# Shaping a minibinder for a UTRA domain

The binder covers a surface made of target strands, an adjoining loop and a helical patch, where hydrophobic side chains lie beside polar and basic ones. The target is a UTRA domain-containing protein from Halalkalibacter kiskunsagensis. All structures and binding outcomes here are computed, with no experiment behind them.

Target sequence: MVIKSSEKTLNVVYATTYEANLFQCDIGTPLYSIETTAFDQTQQPIHRSRSLFLANKVTFTLKSEKK

Starting binder, 81 residues: SNSYTLEEVEAIEDIAVNLIKALLAGPDGKLRRVRAKVLYVSDDLIMYQEIEYTVPAPKVDRFIAKIVDPNGGTYIIEIEQ

In silico complex, binder last:
Amino acid sequence: MVIKSSEKTLNVVYATTYEANLFQCDIGTPLYSIETTAFDQTQQPIHRSRSLFLANKVTFTLKSEKK
Amino acid sequence: SNSYTLEEVEAIEDIAVNLIKALLAGPDGKLRRVRAKVLYVSDDLIMYQEIEYTVPAPKVDRFIAKIVDPNGGTYIIEIEQ
């Protein structure tokens, strides 16, 4: 199966004890959350993911090109 | 803090997915739902990722792999079904 499209949702969440240990940060530290669902050519979901980042250490930029 | 485009974030995420596929590669695997947790650590970035993924894979118990890119960061990957 080959990825043909994906949907991404960006949120802010706050570190629980589990994430605080992973990131070596305080509980309640803001994290960016990016949730992705990827689809094949038949629009069947082939994977889902949730990615977390320290919000004070990373900035996301979006580029939009009109053609 | 470092700035990343969404495309650059996707590229980082895709490396982790491809490493999981490589760790699970094997002949005659049945289609299985696999869950993985990935911690990526480099000088510039810490990323934690939870992935659910349906792929031909052997039946596995939980295992953890550490993959070091000498020119990049370290991936700690825990896989379970």

The binder's second strand pairs with a target strand, its first helix lies across the sheet, and its N-terminal loop follows the target loop. Target residues are always labelled as such; all others are the binder's. Each mutant is made from and compared with the running best, initially the starting binder.

## Mutant 1

Which way does affinity move with arginine in place of both Leu6 and Glu10, and isoleucine in place of Glu50?

Prediction: Sharply downward. No reliable pose emerges. Previously, Leu6 packed against target Lys8 and Leu62, while Glu10 and Glu50 formed salt bridges with target Lys8 and Arg50, respectively. Removing acids and adding positive charge probably suits this basic surface poorly.

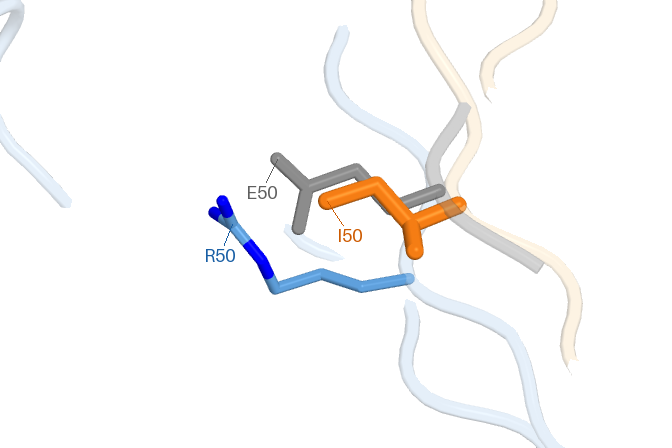
Isoleucine in place of Glu50, overlaid on the earlier pose near target Arg50, with the old side chain gray, the new orange and target residues blue. In every panel, a dashed line is a polar contact in that particular model; some don't hold up in repeat predictions, and the text doesn't count them.

## Mutant 2

Is association disrupted by leucine in place of Ile46, glutamate in place of Thr54 and lysine in place of Ile64?

Prediction: No, it is promoted, and this becomes the running best. Leu46 keeps the contact with target Phe23, position 54 loses its backbone hydrogen bond to target Ile46, and Lys64 makes no lasting contact. Glu10 also loses its salt bridge, so the contacts do not readily explain the gain.

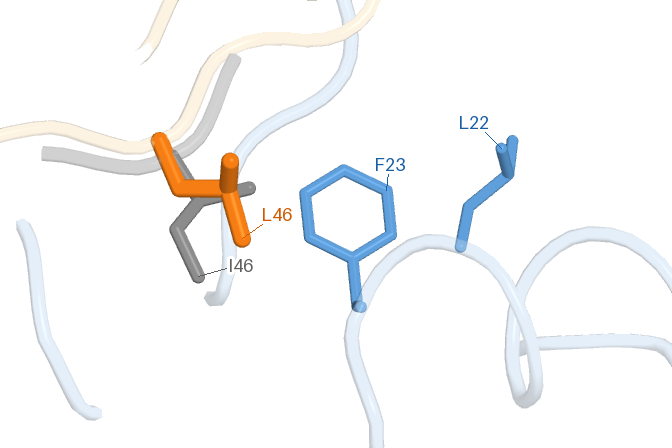
Leucine in place of Ile46, beside target Leu22 and Phe23.

## Mutant 3

Leucine in place of Tyr4 and glutamine in place of Glu13: good or bad for binding?

Prediction: Bad; binding drops. The pose is uncertain. Tyr4 had rested against target Val58, and helical Glu13 had bonded to target Lys8 and Ser51. Neutral glutamine cannot form a salt bridge, which may contribute.

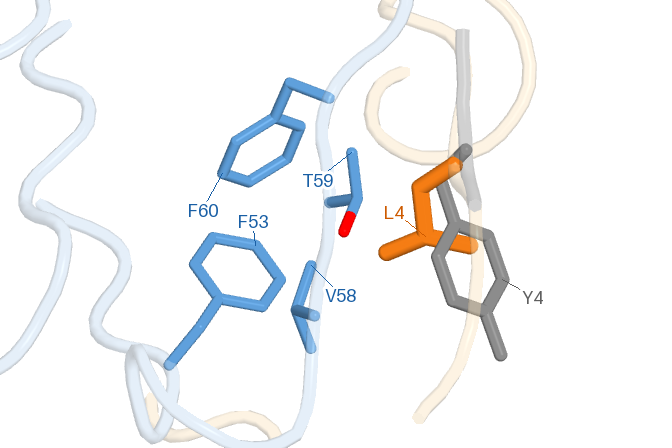
Leucine in place of Tyr4, near target Phe53, Val58 and Phe60.

## Mutant 4

What happens to the complex with leucine in place of Tyr4, glutamine in place of Glu13 and aspartate in place of Glu52?

Prediction: It weakens. Shortening residue 52, whose backbone paired with target Arg48, does not rescue the other two changes, and again no dependable pose results.

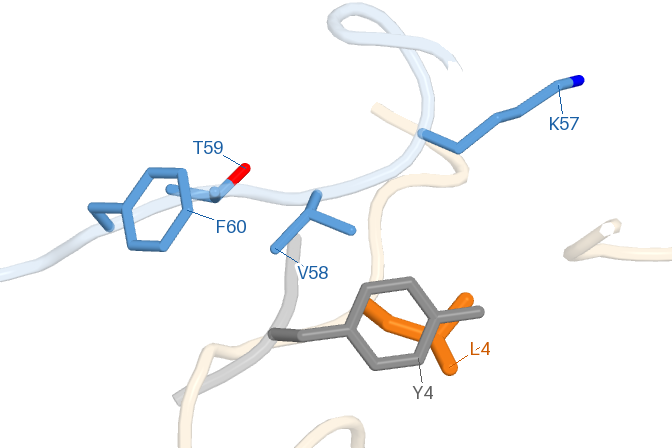
Leucine in place of Tyr4, alongside target Lys57 through Phe60.

## Mutant 5

What is expected from glutamate in place of Ser3, valine in place of Tyr4 and isoleucine in place of Leu46?

Prediction: Probably diminished binding. The loop keeps its hydrogen bonds to target Thr59 and Thr61, and Ile46 still meets target Phe23. Val4 reaches target Phe60 while Val9 loses it, perhaps a poor exchange.

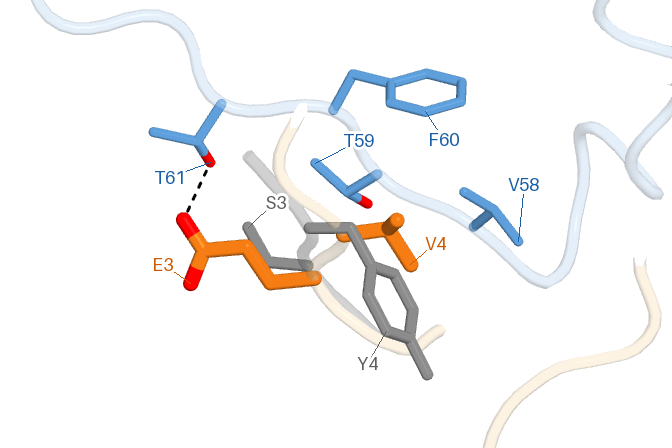
Valine in place of Tyr4 and glutamate in place of Ser3, beside target Val58 through Thr61.

## Mutant 6

How do phenylalanine in place of Ser1, arginine in place of Glu13 and aspartate in place of Glu54 rate for binding?

Prediction: Harmful, most likely. Positions 1 and 54 only grazed the target, whereas Glu13 paired with target Lys8. Charge reversal is a plausible cause, though the new contacts are unresolved.

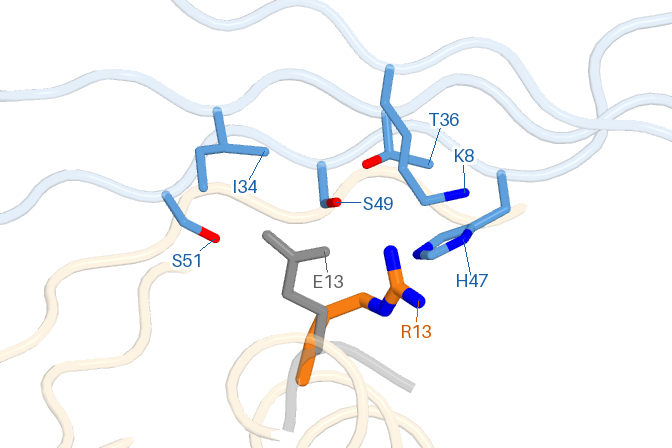
Arginine in place of Glu13, near target Lys8, His47 and Ser51.

## Mutant 7

Where does affinity go with tyrosine in place of both Glu13 and Met47, and leucine in place of Val17?

Prediction: Downward. The binder cannot be placed confidently. Glu13's charge is gone, and larger side chains may crowd the sheet where Met47 met target Ser51 and Phe53 and Val17 brushed target His47.

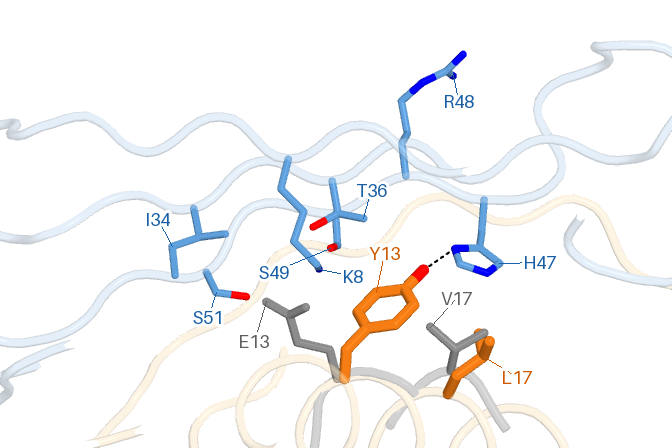
Tyrosine in place of Glu13 and leucine in place of Val17, near target Lys8, His47 and Ser51.

## Mutant 8

Do alanine in place of Glu10, phenylalanine in place of Leu46 and glutamine in place of Glu52 disrupt association?

Prediction: Yes, association suffers. Alanine cannot keep Glu10's hydrogen bond to target Ser6. Phe46 still meets target Phe23 and Gln52 retains its backbone pairing, but Tyr48 leaves target Leu52 and Glu50 loses its salt bridge. These indirect losses may matter too.

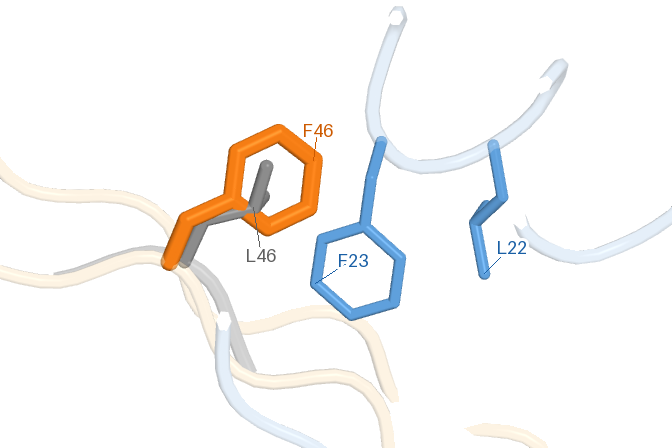
Phenylalanine in place of Leu46, beside target Leu22 and Phe23.

## Mutant 9

Threonine in place of Val9 and asparagine in place of Glu10: a good idea for binding?

Prediction: A bad one; binding falls. Val9 had nestled against target Phe53 and Phe60, where a hydroxyl is probably unwelcome, and asparagine removes a charge near target Lys8. No trustworthy pose confirms either explanation.

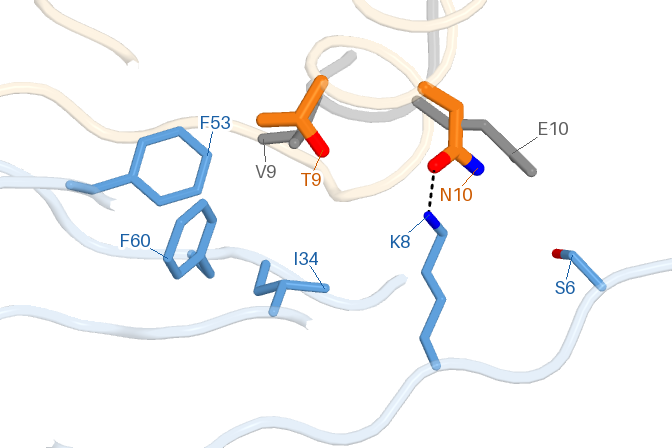
Threonine in place of Val9 and asparagine in place of Glu10, near target Lys8, Phe53 and Phe60.

## Mutant 10

What do methionine in place of Tyr53 and arginine in place of Phe63 do to the strength of the complex?

Prediction: They strengthen it greatly, giving a new running best. Met53 lies against target His47, as tyrosine did, while loop residue Arg63 has no steady partner on the target. Glu13 gains a hydrogen bond to target Thr36. Flexible methionine may let the strand settle better, but the contacts hardly explain so large a gain.

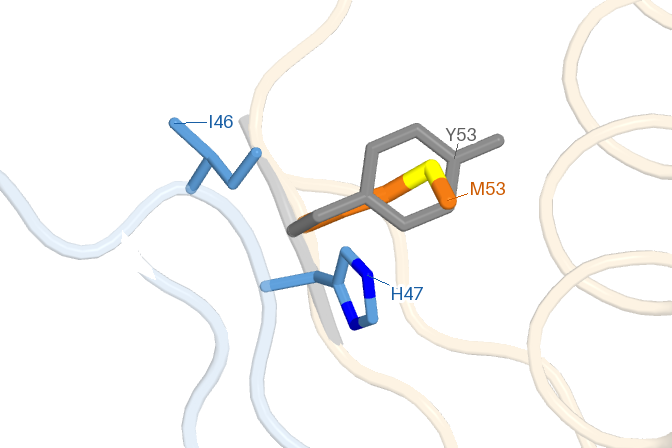
Methionine in place of Tyr53, beside target Ile46 and His47.

## Mutant 11

What outcome is expected with valine in place of Leu45 and tyrosine in place of Leu46?

Prediction: Probably weaker binding. Tyr46 keeps target Phe23 and adds target Leu54, but the shorter Val45 no longer reaches target Phe53, and Val9 loses that ring too. Uncovering it may outweigh the added packing.

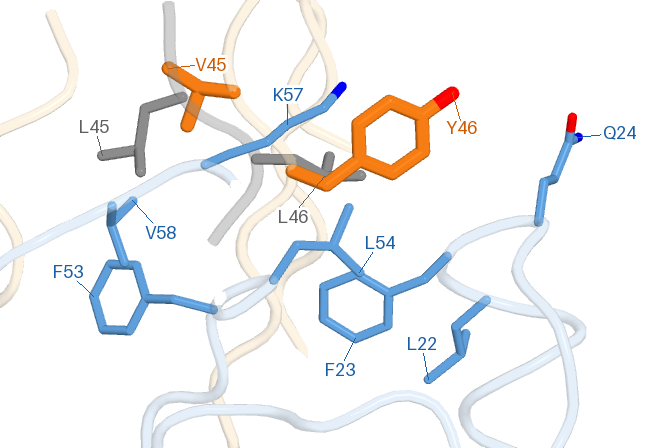
Tyrosine in place of Leu46 and valine in place of Leu45, near target Phe23, Phe53 and Leu54.

## Mutant 12

How do glycine in place of Asn2 and aspartate in place of Ser3 rate for binding?

Prediction: Most likely harmful. Position 2 loses its backbone hydrogen bonds to target Lys57 and Thr59, and position 3 switches from target Thr61 to target Thr59. The loop appears to slip along its partner, perhaps helped by glycine's flexibility.

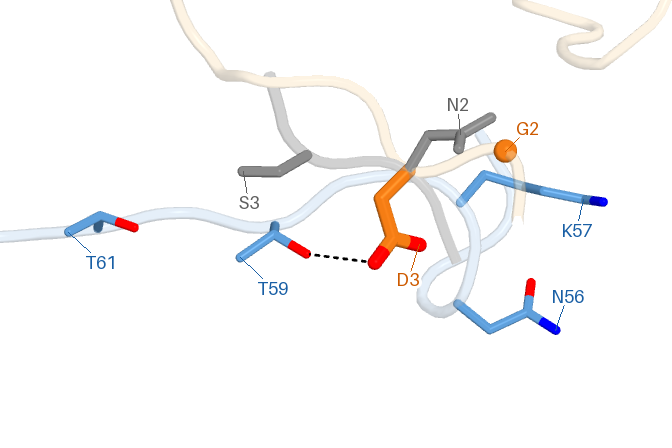
Glycine in place of Asn2 and aspartate in place of Ser3, near target Lys57, Thr59 and Thr61.

## Mutant 13

Which way does affinity move with aspartate in place of both Glu10 and Glu52?

Prediction: Upward, making this the running best. Asp10 trades a hydrogen bond with target Ser6 for a salt bridge with target Lys8. Glu13 leaves that lysine and bonds to target His47 and Ser49, while Asp52 preserves the backbone pairing with target Arg48. The helix's acids may now share out their partners better.

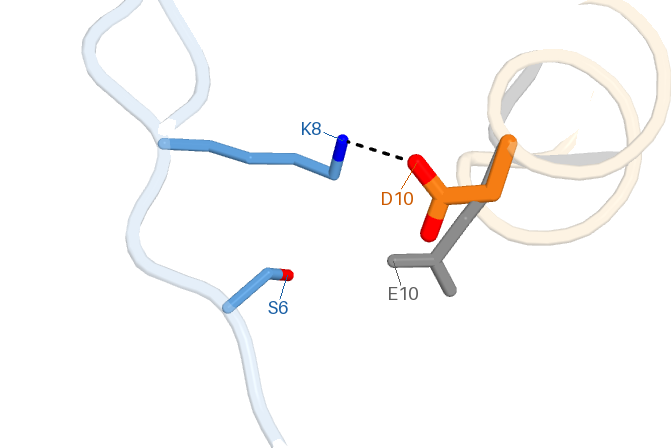
Aspartate in place of Glu10, beside target Ser6 and Lys8.

## Mutant 14

Is association disrupted by glutamine in place of Glu13, lysine in place of Arg33 and leucine in place of Glu50?

Prediction: Yes, severely. Leu50 keeps the backbone bond to target Arg50 but cannot form the salt bridge. Gln13 holds target Ser49 but loses target His47, and position 33 has no stable contact before or after. The lost acids are the likeliest cause.

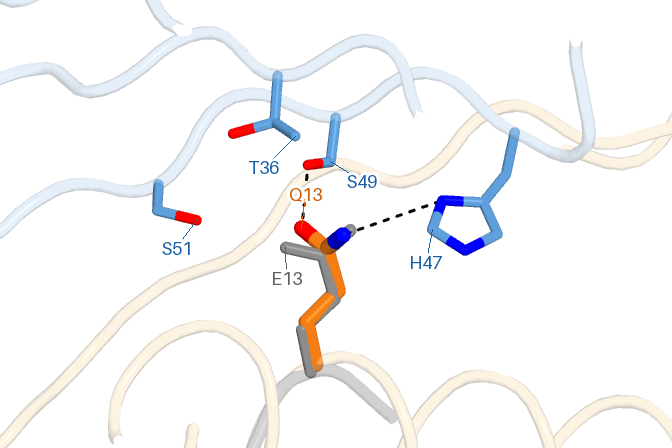
Glutamine in place of Glu13, near target His47 and Ser49.

## Mutant 15

Phenylalanine in place of Glu50 and glycine in place of Asp52: good or bad for binding?

Prediction: Very bad; binding drops steeply. No convincing pose remains. Both positions paired with the target strand; phenylalanine removes the charge facing target Arg50, and glycine may loosen the backbone opposite target Arg48.

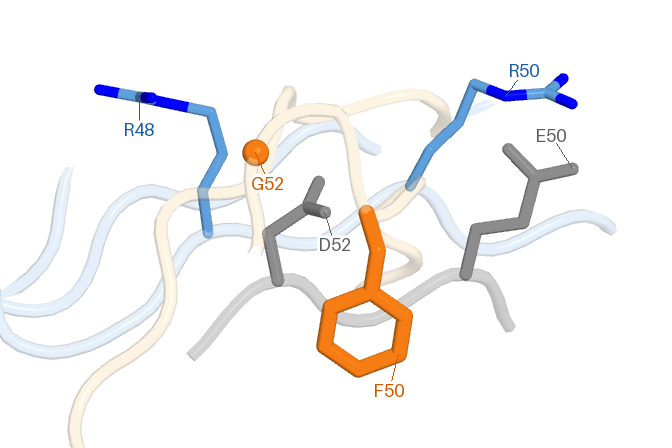
Phenylalanine in place of Glu50 and glycine in place of Asp52, overlaid on the earlier pose near target Arg48 and Arg50.

## Mutant 16

What does leucine in place of both Ser3 and Tyr4 do to the strength of the complex?

Prediction: Nothing notable, so the running best stays. Leu3 replaces a hydrogen bond to target Thr61 with packing. Leu4 keeps its backbone bonds and adds target Phe53 and Phe60, while Val9 loses the latter. These trades may cancel.

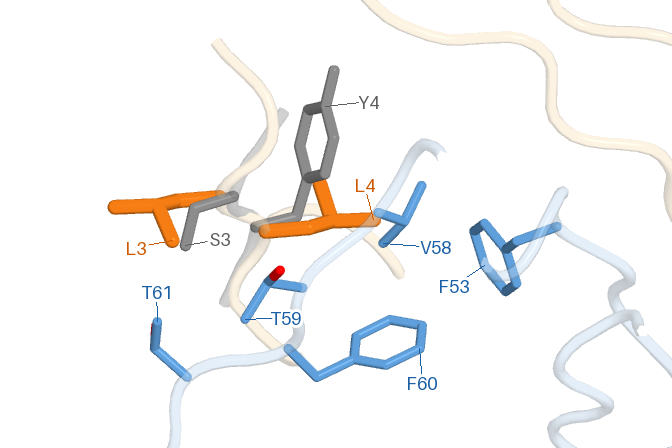
Leucine in place of both Ser3 and Tyr4, near target Phe53, Phe60 and Thr61.

## Mutant 17

What is expected from aspartate in place of Glu50 and phenylalanine in place of Met53?

Prediction: Probably reduced binding. Asp50 retains the salt bridge to target Arg50, and Phe53 presses on target His47, which Met53 now only grazed. Glu13 shifts from target His47 and Ser49 to target Lys8 and Thr36. Either the shorter acid or the rigid ring could be responsible.

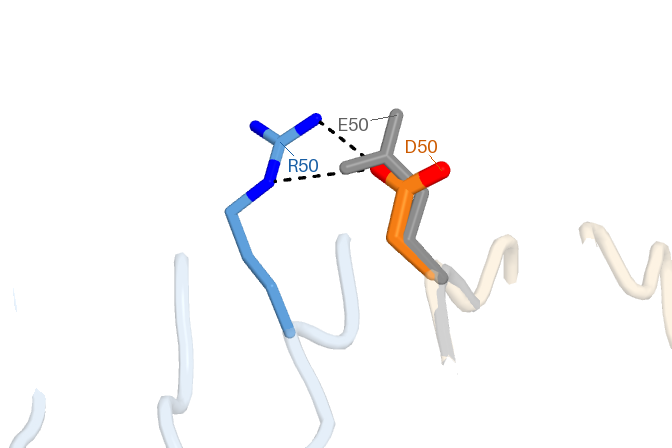
Aspartate in place of Glu50, beside target Arg50.

## What this target wants

The best design overall is mutant 13, which also carries the changes of mutants 2 and 10. It has a confidently modelled interface and is predicted to bind far better than the start.

Final sequence: SNSYTLEEVDAIEDIAVNLIKALLAGPDGKLRRVRAKVLYVSDDLLMYQEIDMEVPAPKVDRRKAKIVDPNGGTYIIEIEQ

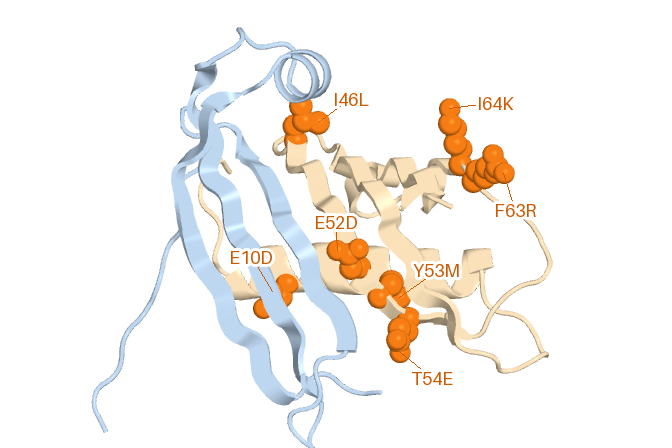
The final complex, with the target pale blue, the binder pale orange and side chains that differ from the start as orange spheres.

The predictions favor backbone pairing through binder positions 48, 50 and 52 in the strand and 2 and 4 in the loop. Around this frame they favor acids: Glu50 facing target Arg50, Asp10 facing target Lys8, and Glu13 reaching target His47 and Ser49. Every large loss includes a hydrophobic residue at position 50, although changes always come in groups, so individual roles remain inferences.

The favored hydrophobic contacts put Val9, Leu45 and Met47 on target Phe53, Leu6 on target Leu62, Leu46 on target Phe23, and Tyr48 across the helical patch, where it hydrogen-bonds to target Tyr18. Methionine at 53 fares well alongside Arg63, and position 4 accepts leucine when position 3 is also leucine. The predictions argue against neutralizing or reversing the interface acids, placing glycine in the paired segments, and making the side chains over target Phe53 shorter or more polar.